The target was the proteolytic subunit of the ATP-dependent Clp protease from Pseudomonadota.

Target sequence: MSAAIDEIAQNYKAATEIQLYLTSPGGDVDAGKMGYQIVKDSPIPVTTVNMSSVESSATLIYCGAKKRLTMDDSIFLLHAPTVHDARDRDFSENMLVEKNEFNSRFRNIIKNIYHTCTNLTDDQIDKITYSEDNHMLLDNQHALAVGIATGGLSHFMPADAAYYIHDNN

Starting minibinder sequence: SGIKVFFLVKFDELDPDNPENRKRYLVGYVDLDTDESEIEPFSAADDEDAQEYVLDYIAEVLANE

Predicted complex (target, then binder):
């Protein structure tokens, strides 16, 4: 992603905007943080568009843009990070402390980013990032109310005519 | 064959190959597994038509995976 943005900026100096079309269940929090920073620091203004579902660490990438759009029937899922260990092992006290430190780091990354792109309170963000029981699933209207989305994106409807619908403007 | 991020690049200028009432755009994707990318030029009358083109491009690429 970074290489493509840099290539566009170097080879197409007249470019005024990049729109990124996202649908992702998320993944690694560090990759999401990296994506956030790449989008935020892009030499060409980036708009992020939720195509269908932007979840977990993908919400971090989405938040990197100042202009953040949704397509019809899109969802957002904001939830707590987890620390994954694929091995079936017993954990000593020092291993549990280390895993907690990784989780705290991931949690802080997510909290700092959500403070930039939502109007959620510190307490709400703390709850979302602490426990899966407090995850937040948003439709387009609630995503706009929370501030994670800044506008809607209409589709052309086929049938006998194509027309453009702009939600919530 | 991986996870792709699709993009539209906008320019505030007319397409030099089709200047009559058409604007210049690029469409493409990045494969997140390989970091490979594809970029194709196209022209459209306005941003709304360009957006429709991009959605059709995305649908076609995904259908061919």
């Amino acid at each position: 992603m970074s290489a493509a943005i840099d290539e566009i900026a170097q080879n197409y100096k007249a470019a005024t905007e990049i729109q990124l079309y996202l649908t992702s269940p998320g993944g690694d929090v560090d990759a999401g943080k990296m994506g956030y920073q790449i989008v935020k620091d892009s030499p060409i203004p980036v708009t992020t568009v939720n195509m269908s579902s932007v979840e977990s660490s993908a919400t971090l990438i989405y938040c990197g843009a100042k202009k953040r759009l949704t397509m019809d029937d899109s969802i957002f899922l904001l939830h707590a990070p987890t620390v994954h260990d694929a091995r079936d092992r017993d954990f000593s006290e020092n291993m549990l402390v280390e895993k907690n430190e990784f989780n705290s780091r991931f949690r802080n990354i997510i909290k700092n980013i959500y403070h930039t792109c939502t109007n959620l309170t510190d307490d709400q963000i703390d709850k979302i990032t602490y426990s899966e029981d407090n995850h937040m699933l948003l439709d387009n209207q609630h995503a706009l109310a929370v501030g994670i989305a800044t506008g809607g994106l209409s589709h052309f409807m086929p049938a006998d005519a194509a027309y453009y619908i702009h939600d919530n403007n | 064959s991986g996870i792709k991020v699709f993009f539209l690049v906008k320019f505030d200028e007319l397409d030099p190959d089709n200047p009559e009432n058409r604007k210049r755009y690029l469409v493409g994707y990045v494969d997140l597994d390989t970091d490979e990318s594809e970029i194709e030029p196209f022209s459209a009358a306005d941003d709304e038509d360009a957006q429709e083109y991009v959605l059709d491009y995305i649908a076609e690429v995904l259908a061919n995976e």

All structures and outcomes described here come from computed predictions of the interface, and none was measured.

## Round 1: V9I, F11L and E52W

In the starting binder, Val9 on the first strand rested against target Ile8, loop residue Phe11 covered target Tyr12, Ala14 and Ala15, and helical Glu52 had no lasting contact. Predicted affinity was lower after the substitutions, so the starting design remained the running best. Ile9 added target Ala15 and Trp52 reached target His155 and Phe156, but Leu11 lost target Tyr12 and binder Phe7 left target Ile8. These losses may have outweighed the gains.

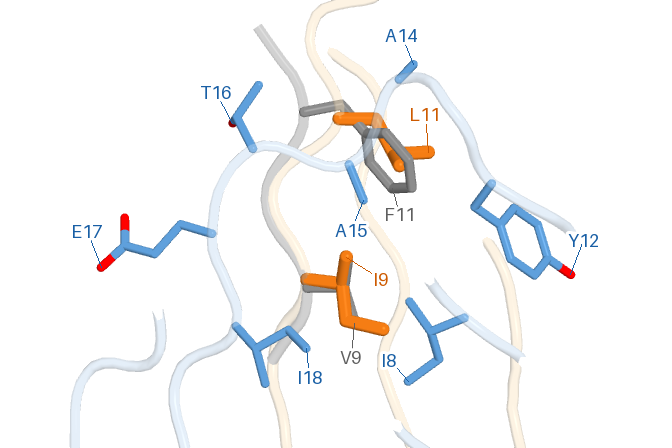
F11L and V9I near target Ile8, Tyr12, Ala14 and Ala15, with old side chains gray, new ones orange and target residues blue. Dashes in these pictures mark polar contacts in a single prediction; a bond that most other predictions lack is treated as absent in the text.

## Round 2: L8Y and R24K

Binder Leu8, on the first strand, lay against target Gln19 and shared a backbone hydrogen bond with it, while Arg24 on the second strand grazed target Tyr12. The variant scored far below the running best and was discarded. It could not be placed reliably on the target. Tyrosine may have been too bulky for position 8, although neither substitution was tested alone.

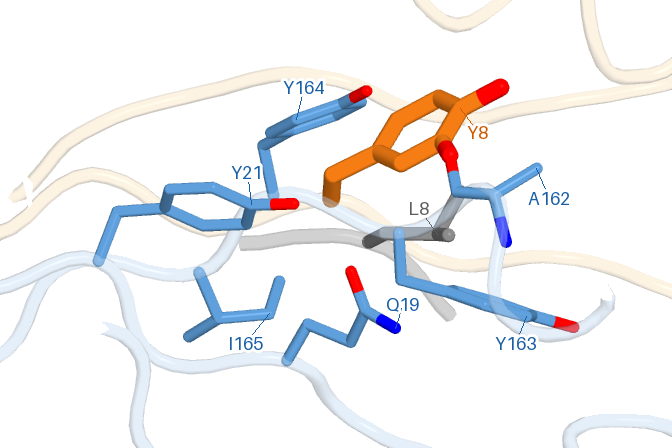
L8Y with target Gln19, Tyr21 and Ala162 to Ile165.

## Round 3: L8A and K10R

Alongside Leu8, the partner of target Gln19, this round replaced binder Lys10, which bonded to the backbone of target Thr16 and Glu17 and formed a salt bridge with the latter. The predicted effect was strongly negative. The binder shifted, leaving Ala8 scarcely in reach of target Gln19 and Arg10 against target Pro158. Retaining the positive charge was apparently not enough to preserve the strand pairing.

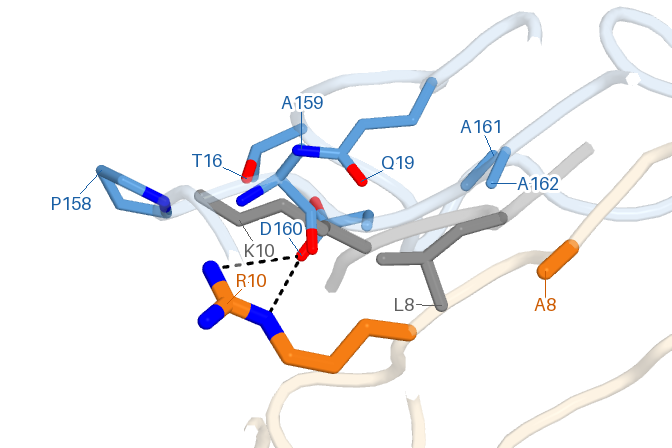
K10R and L8A with target Thr16, Gln19 and Pro158.

## Round 4: F7M, L8I and D35E

Binder Phe7 and Leu8 contacted target Ile8 and Gln19, respectively, and Asp35 on the third strand brushed target Met1. Together the substitutions were predicted to impair binding severely. No dependable model of the complex emerged, so contacts offered no explanation.

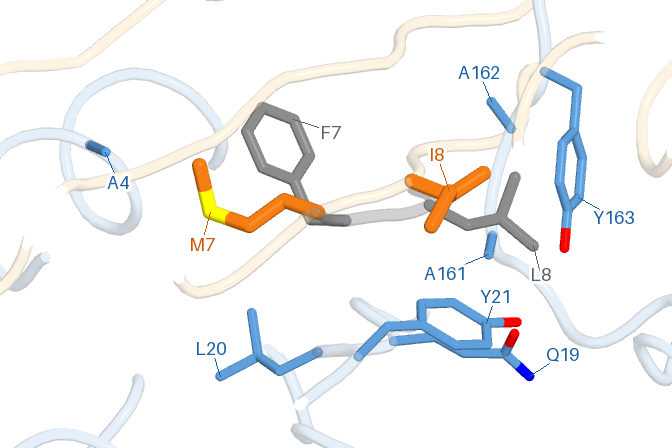
L8I and F7M with target Ala4, Gln19, Leu20 and Tyr21.

## Round 5: F6W and L8F

Binder Phe6 and Leu8 paired through their backbones with target Tyr21 and Gln19, respectively. With larger side chains at both positions, the design scored below the running best. The hydrogen bonds survived and both new rings met target Tyr21, but binder Val54 lost its contact there. The rings may have competed with the binder's own helix for this tyrosine.

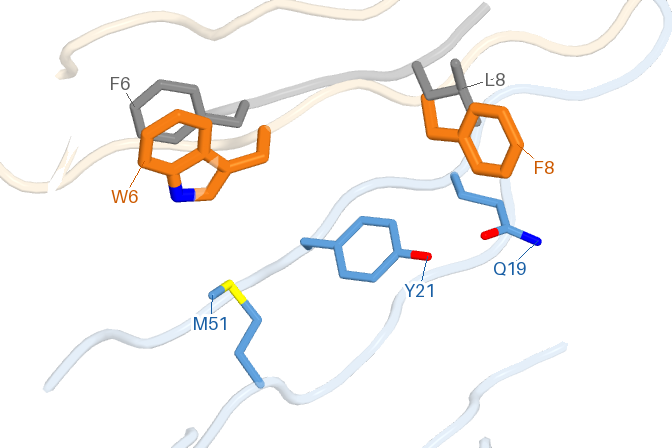
L8F and F6W with target Gln19, Tyr21 and Met51.

## Round 6: F7E, L8P and D35F

The binder residues replaced were again Phe7, against target Ile8; Leu8, paired with target Gln19; and Asp35, just within reach of target Met1. Predicted affinity was far lower, and the binder's placement was uncertain. Proline lacks the amide hydrogen used in strand pairing, and glutamate would bring a charge to a nonpolar patch, so either could have been responsible.

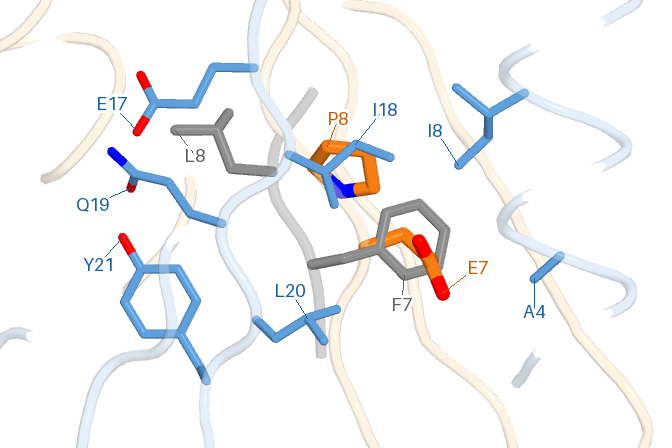
F7E and L8P, overlaid on the earlier design's pose, with target Ile8, Gln19 and Leu20.

## Round 7: K10A, D12E and L26F

Binder Lys10 held the salt bridge to target Glu17, loop residue Asp12 skimmed target Ala14 and Thr16, and Leu26 on the second strand leaned on target Tyr12. This combination was predicted to be very harmful. Ala10 kept the backbone bonds, Glu12 contacted target Thr16 and Phe26 stayed on target Tyr12. The likeliest cause was therefore the loss of the lysine's packing and charge pairing.

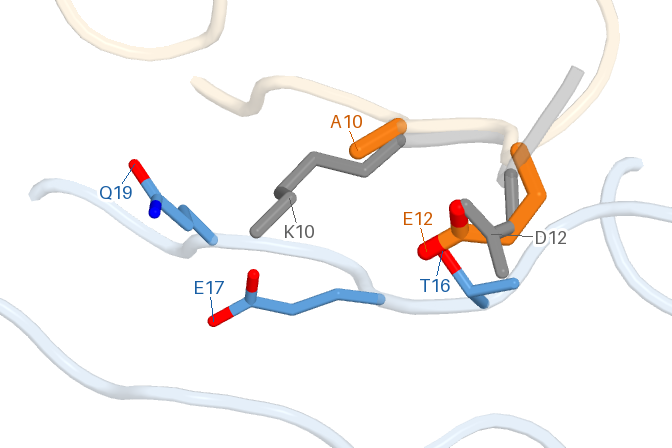
K10A and D12E with target Thr16, Glu17 and Gln19.

## Round 8: F7W and F11L

Binder Phe7 touched target Ile8, and Phe11 spanned target Tyr12, Ala14 and Ala15. Replacing them was predicted to be harmless but brought no advantage, and the running best was unchanged. Trp7 additionally reached target Ala4 and Leu20, while Leu11 kept target Tyr12 and Ala15. Wider contact did not raise predicted affinity, and F11L alone seemed unlikely to explain round 1.

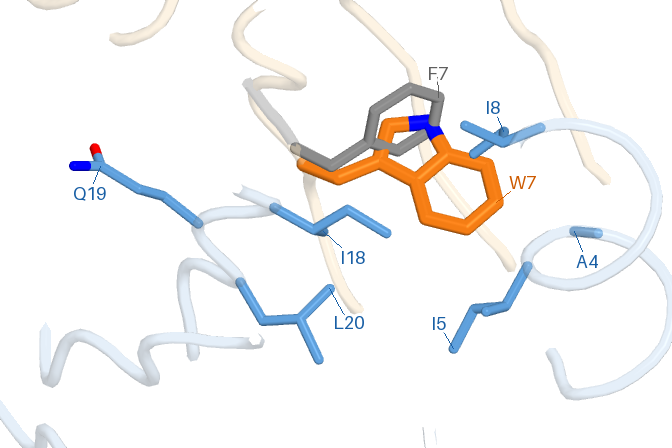
F7W with target Ala4, Ile8 and Leu20.

## Round 9: E48K, E52Q and V54F

All three substitutions lay in the binder's helix, where Val54 sat against target Tyr21 and neither glutamate made a persistent contact. The design scored far below the running best, with no trustworthy bound arrangement. Phenylalanine may have overfilled the space beside target Tyr21, though the altered charge of the helix could also have mattered.

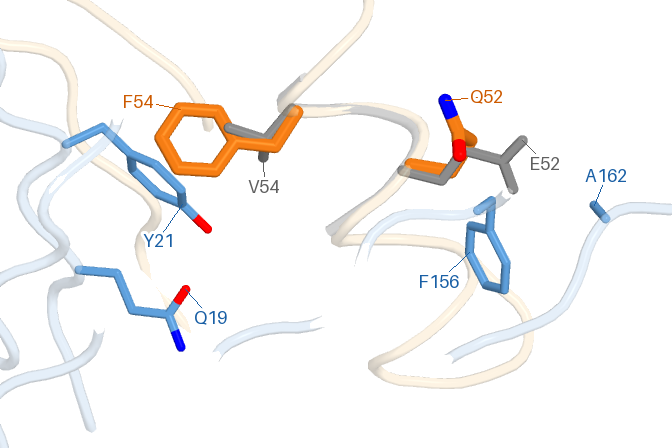
V54F and E52Q, overlaid on the earlier design's pose, with target Gln19, Tyr21 and Phe156.

## Round 10: L8I, E48Q and E52I

Of these binder positions, only Leu8 engaged the target consistently, at Gln19. The substitutions were predicted to impair binding greatly. Yet the new Ile8 retained both the backbone bond and the packing, and Gln48 and Ile52 still had no stable partner. The contacts did not account for the decline.

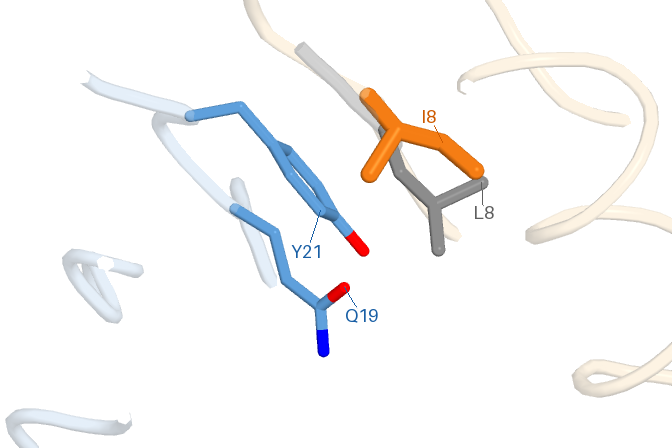
L8I with target Gln19 and Tyr21.

## Round 11: V5A and F6I

On the binder's first strand, Val5 nestled against target Leu20 and Leu22, and Phe6 bonded to the backbone of target Tyr21. The predicted effect was negative. Ile6 preserved that bond, but Ala5 no longer reached target Leu22, suggesting that a methyl group was too small for this hydrophobic patch.

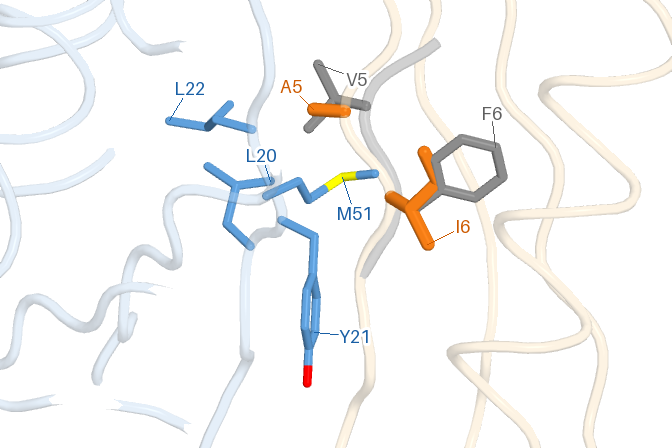
F6I and V5A with target Leu20, Tyr21 and Leu22.

## Round 12: F7M, D12E and E52N

Binder Phe7 lay on target Ile8, Asp12 lightly touched target Ala14 and Thr16, and Glu52 had no regular partner. The variant scored about level with the running best and was not retained. Met7 contacted target Ile8 and Leu20, and Glu12 met target Thr16. Tolerance of F7M and D12E here pointed to the accompanying substitutions as the likelier problems in rounds 4 and 7.

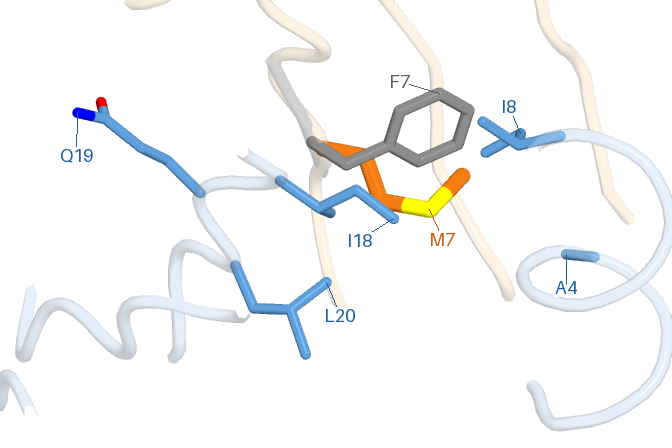
F7M with target Ile8, Ile18 and Leu20.

## Round 13: L8F, R24E and L26Q

Binder Leu8 paired with target Gln19, while Leu26 and, marginally, Arg24 contacted target Tyr12. Predicted affinity was much lower, and the complex could not be modelled with confidence. L8F had been part of a smaller decline in round 5, so a reversed charge and the loss of a nonpolar side chain beside target Tyr12 may have added to the cost.

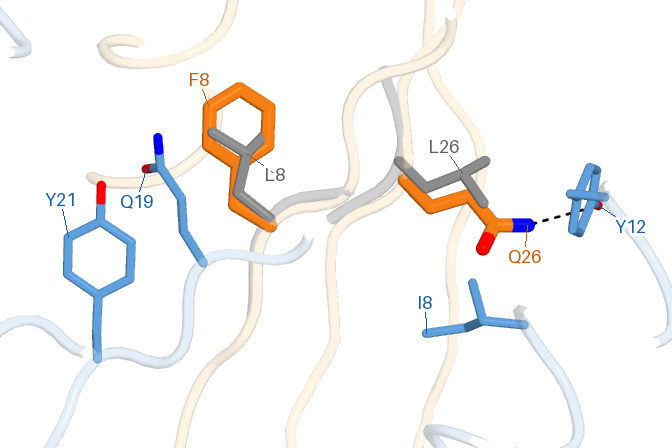
L8F and L26Q with target Ile8, Tyr12, Gln19 and Tyr21.

## Round 14: L26K and I39K

Binder Leu26 rested on target Tyr12, and Ile39 on the third strand only grazed target Glu7, Ile8 and Tyr12. The two lysines were predicted to be harmful, leaving the starting design as the running best. Lys26 formed a hydrogen bond with target Tyr12 and Lys39 a salt bridge with target Glu7, but binder Lys10 lost a bond to target Thr16. The new polar contacts may not have repaid the cost of drawing charged groups out of water.

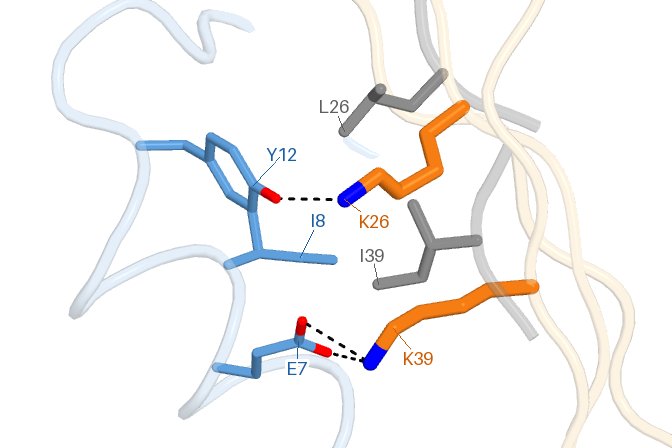
I39K and L26K with target Glu7, Ile8 and Tyr12.

## Round 15: G2W, F11V and L32M

These binder positions all lay in loops: Gly2 and Leu32 made no sustained contact, whereas Phe11 covered target Tyr12, Ala14 and Ala15. Predicted affinity was higher, and the variant became the running best. Trp2 settled against target Gly26 and Gly27 in a loop and target Ala31, Ala58 and Ile61 in helices. Val11 kept target Tyr12 and Ala14, and Met32 brushed target Ile61. The target's small glycines and alanines plausibly left room for a broad indole ring to bury new surface, although this round did not separate the three substitutions.

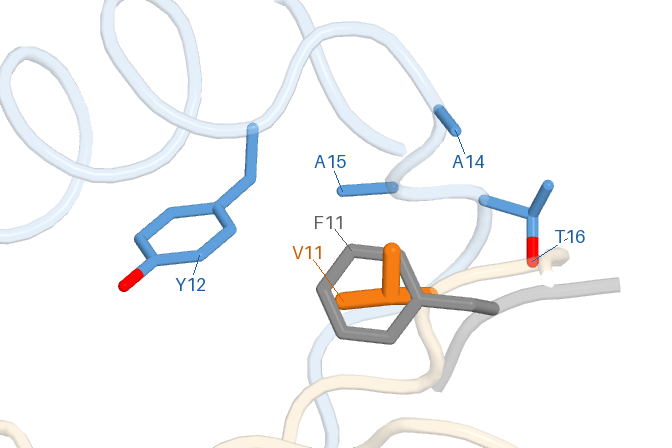
F11V with target Tyr12, Ala14, Ala15 and Thr16.

## Round 16: F7L and R24L

In the new running best, binder Phe7 still touched target Ile8, and Arg24 had no stable contact. The pair was predicted to improve binding and was carried forward with the substitutions of round 15. Leu7 lay against Ile18 and Leu20 on the target's strand, and Leu24 met target Tyr12. Leucine may have fitted the aliphatic strand surface better than a rigid ring, or supplied a useful nonpolar partner for the tyrosine, or both.

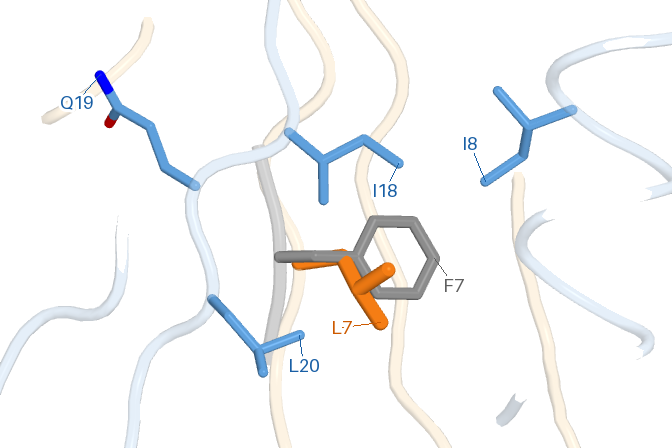
F7L with target Ile8, Ile18 and Leu20.

## Round 17: L7F, D12N and I58L

Binder Leu7 contacted target Ile18 and Leu20, Asp12 lay against target Thr16, and helical Ile58 touched target Tyr21 and Met51. The variant scored below the running best and was set aside. The binder moved, with Phe7 returning to target Ile8 and Asn12 forming hydrogen bonds to target Ala14 and Thr16. Leu58 kept only target Met51, and binder Leu55 also lost target Tyr21. Poorer packing along the target's strand probably outweighed the new bonds.

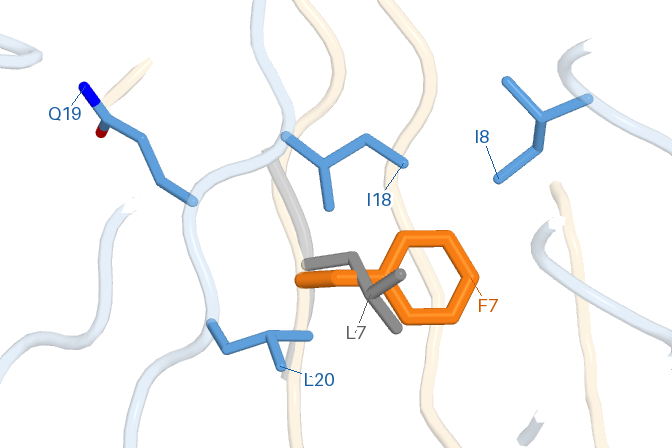
L7F with target Ile8, Ile18 and Leu20.

## Round 18: S1L, W2Q and E13K

Binder Ser1 skimmed target Gly26, Trp2 occupied the site around target Gly27, Ala31 and Ala58, and loop residue Glu13 touched target Ala14. The predicted effect was negative, so the running best stood. Leu1 reached target Pro25, but neither Gln2 nor Lys13 held a contact. Loss of the tryptophan's packing was the most plausible cause, consistent with round 15.

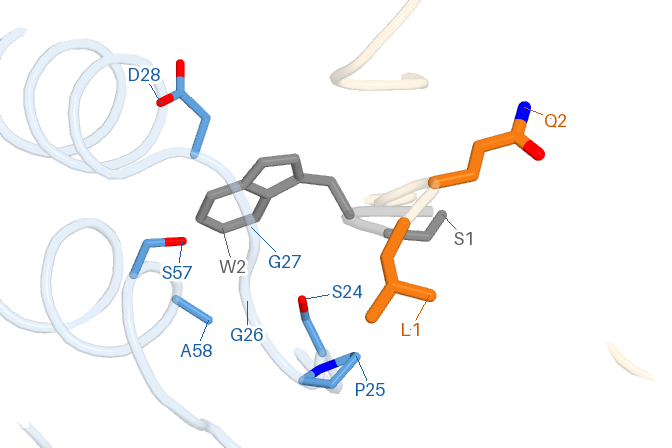
W2Q and S1L with target Pro25, Gly26, Gly27, Ser57 and Ala58.

## The final design and the target's preferences

The best design overall came from round 16. It carried G2W, F7L, F11V, R24L and L32M, had a confidently modelled interface, and scored above the starting design.

Final sequence: SWIKVFLLVKVDELDPDNPENRKLYLVGYVDMDTDESEIEPFSAADDEDAQEYVLDYIAEVLANE

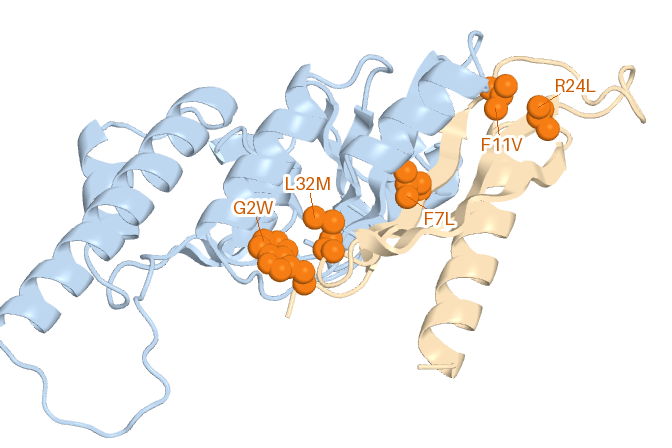
The whole final complex, with the target pale blue, the binder pale orange and side chains that differ from the start as orange spheres.

The predictions favored a binder whose first strand paired, through the backbones of residues 6, 8 and 10, with target Tyr21, Gln19, Glu17 and Thr16. Along that strand they favored valine at position 5 against target Leu20 and Leu22, leucine at 8, and lysine at 10 opposite target Glu17. Position 7 accepted several hydrophobic side chains, with leucine in the best design.

Around this core, the preferred design placed tryptophan at position 2 in the target's glycine- and alanine-rich site, and aliphatic residues at 11, 24 and 26 around target Tyr12. Binder Val54, Leu55 and Ile58 gave target Tyr21 a similar aliphatic cover.

The predictions disfavored every variant that replaced binder Leu8 or Lys10, as well as those with less bulk at position 5, more bulk at 54, or polar side chains at 2, 7 or 26. Because substitutions always came in groups, these preferences remained inferences. Added hydrogen bonds or salt bridges were not favored when existing strand pairing or packing was lost with them.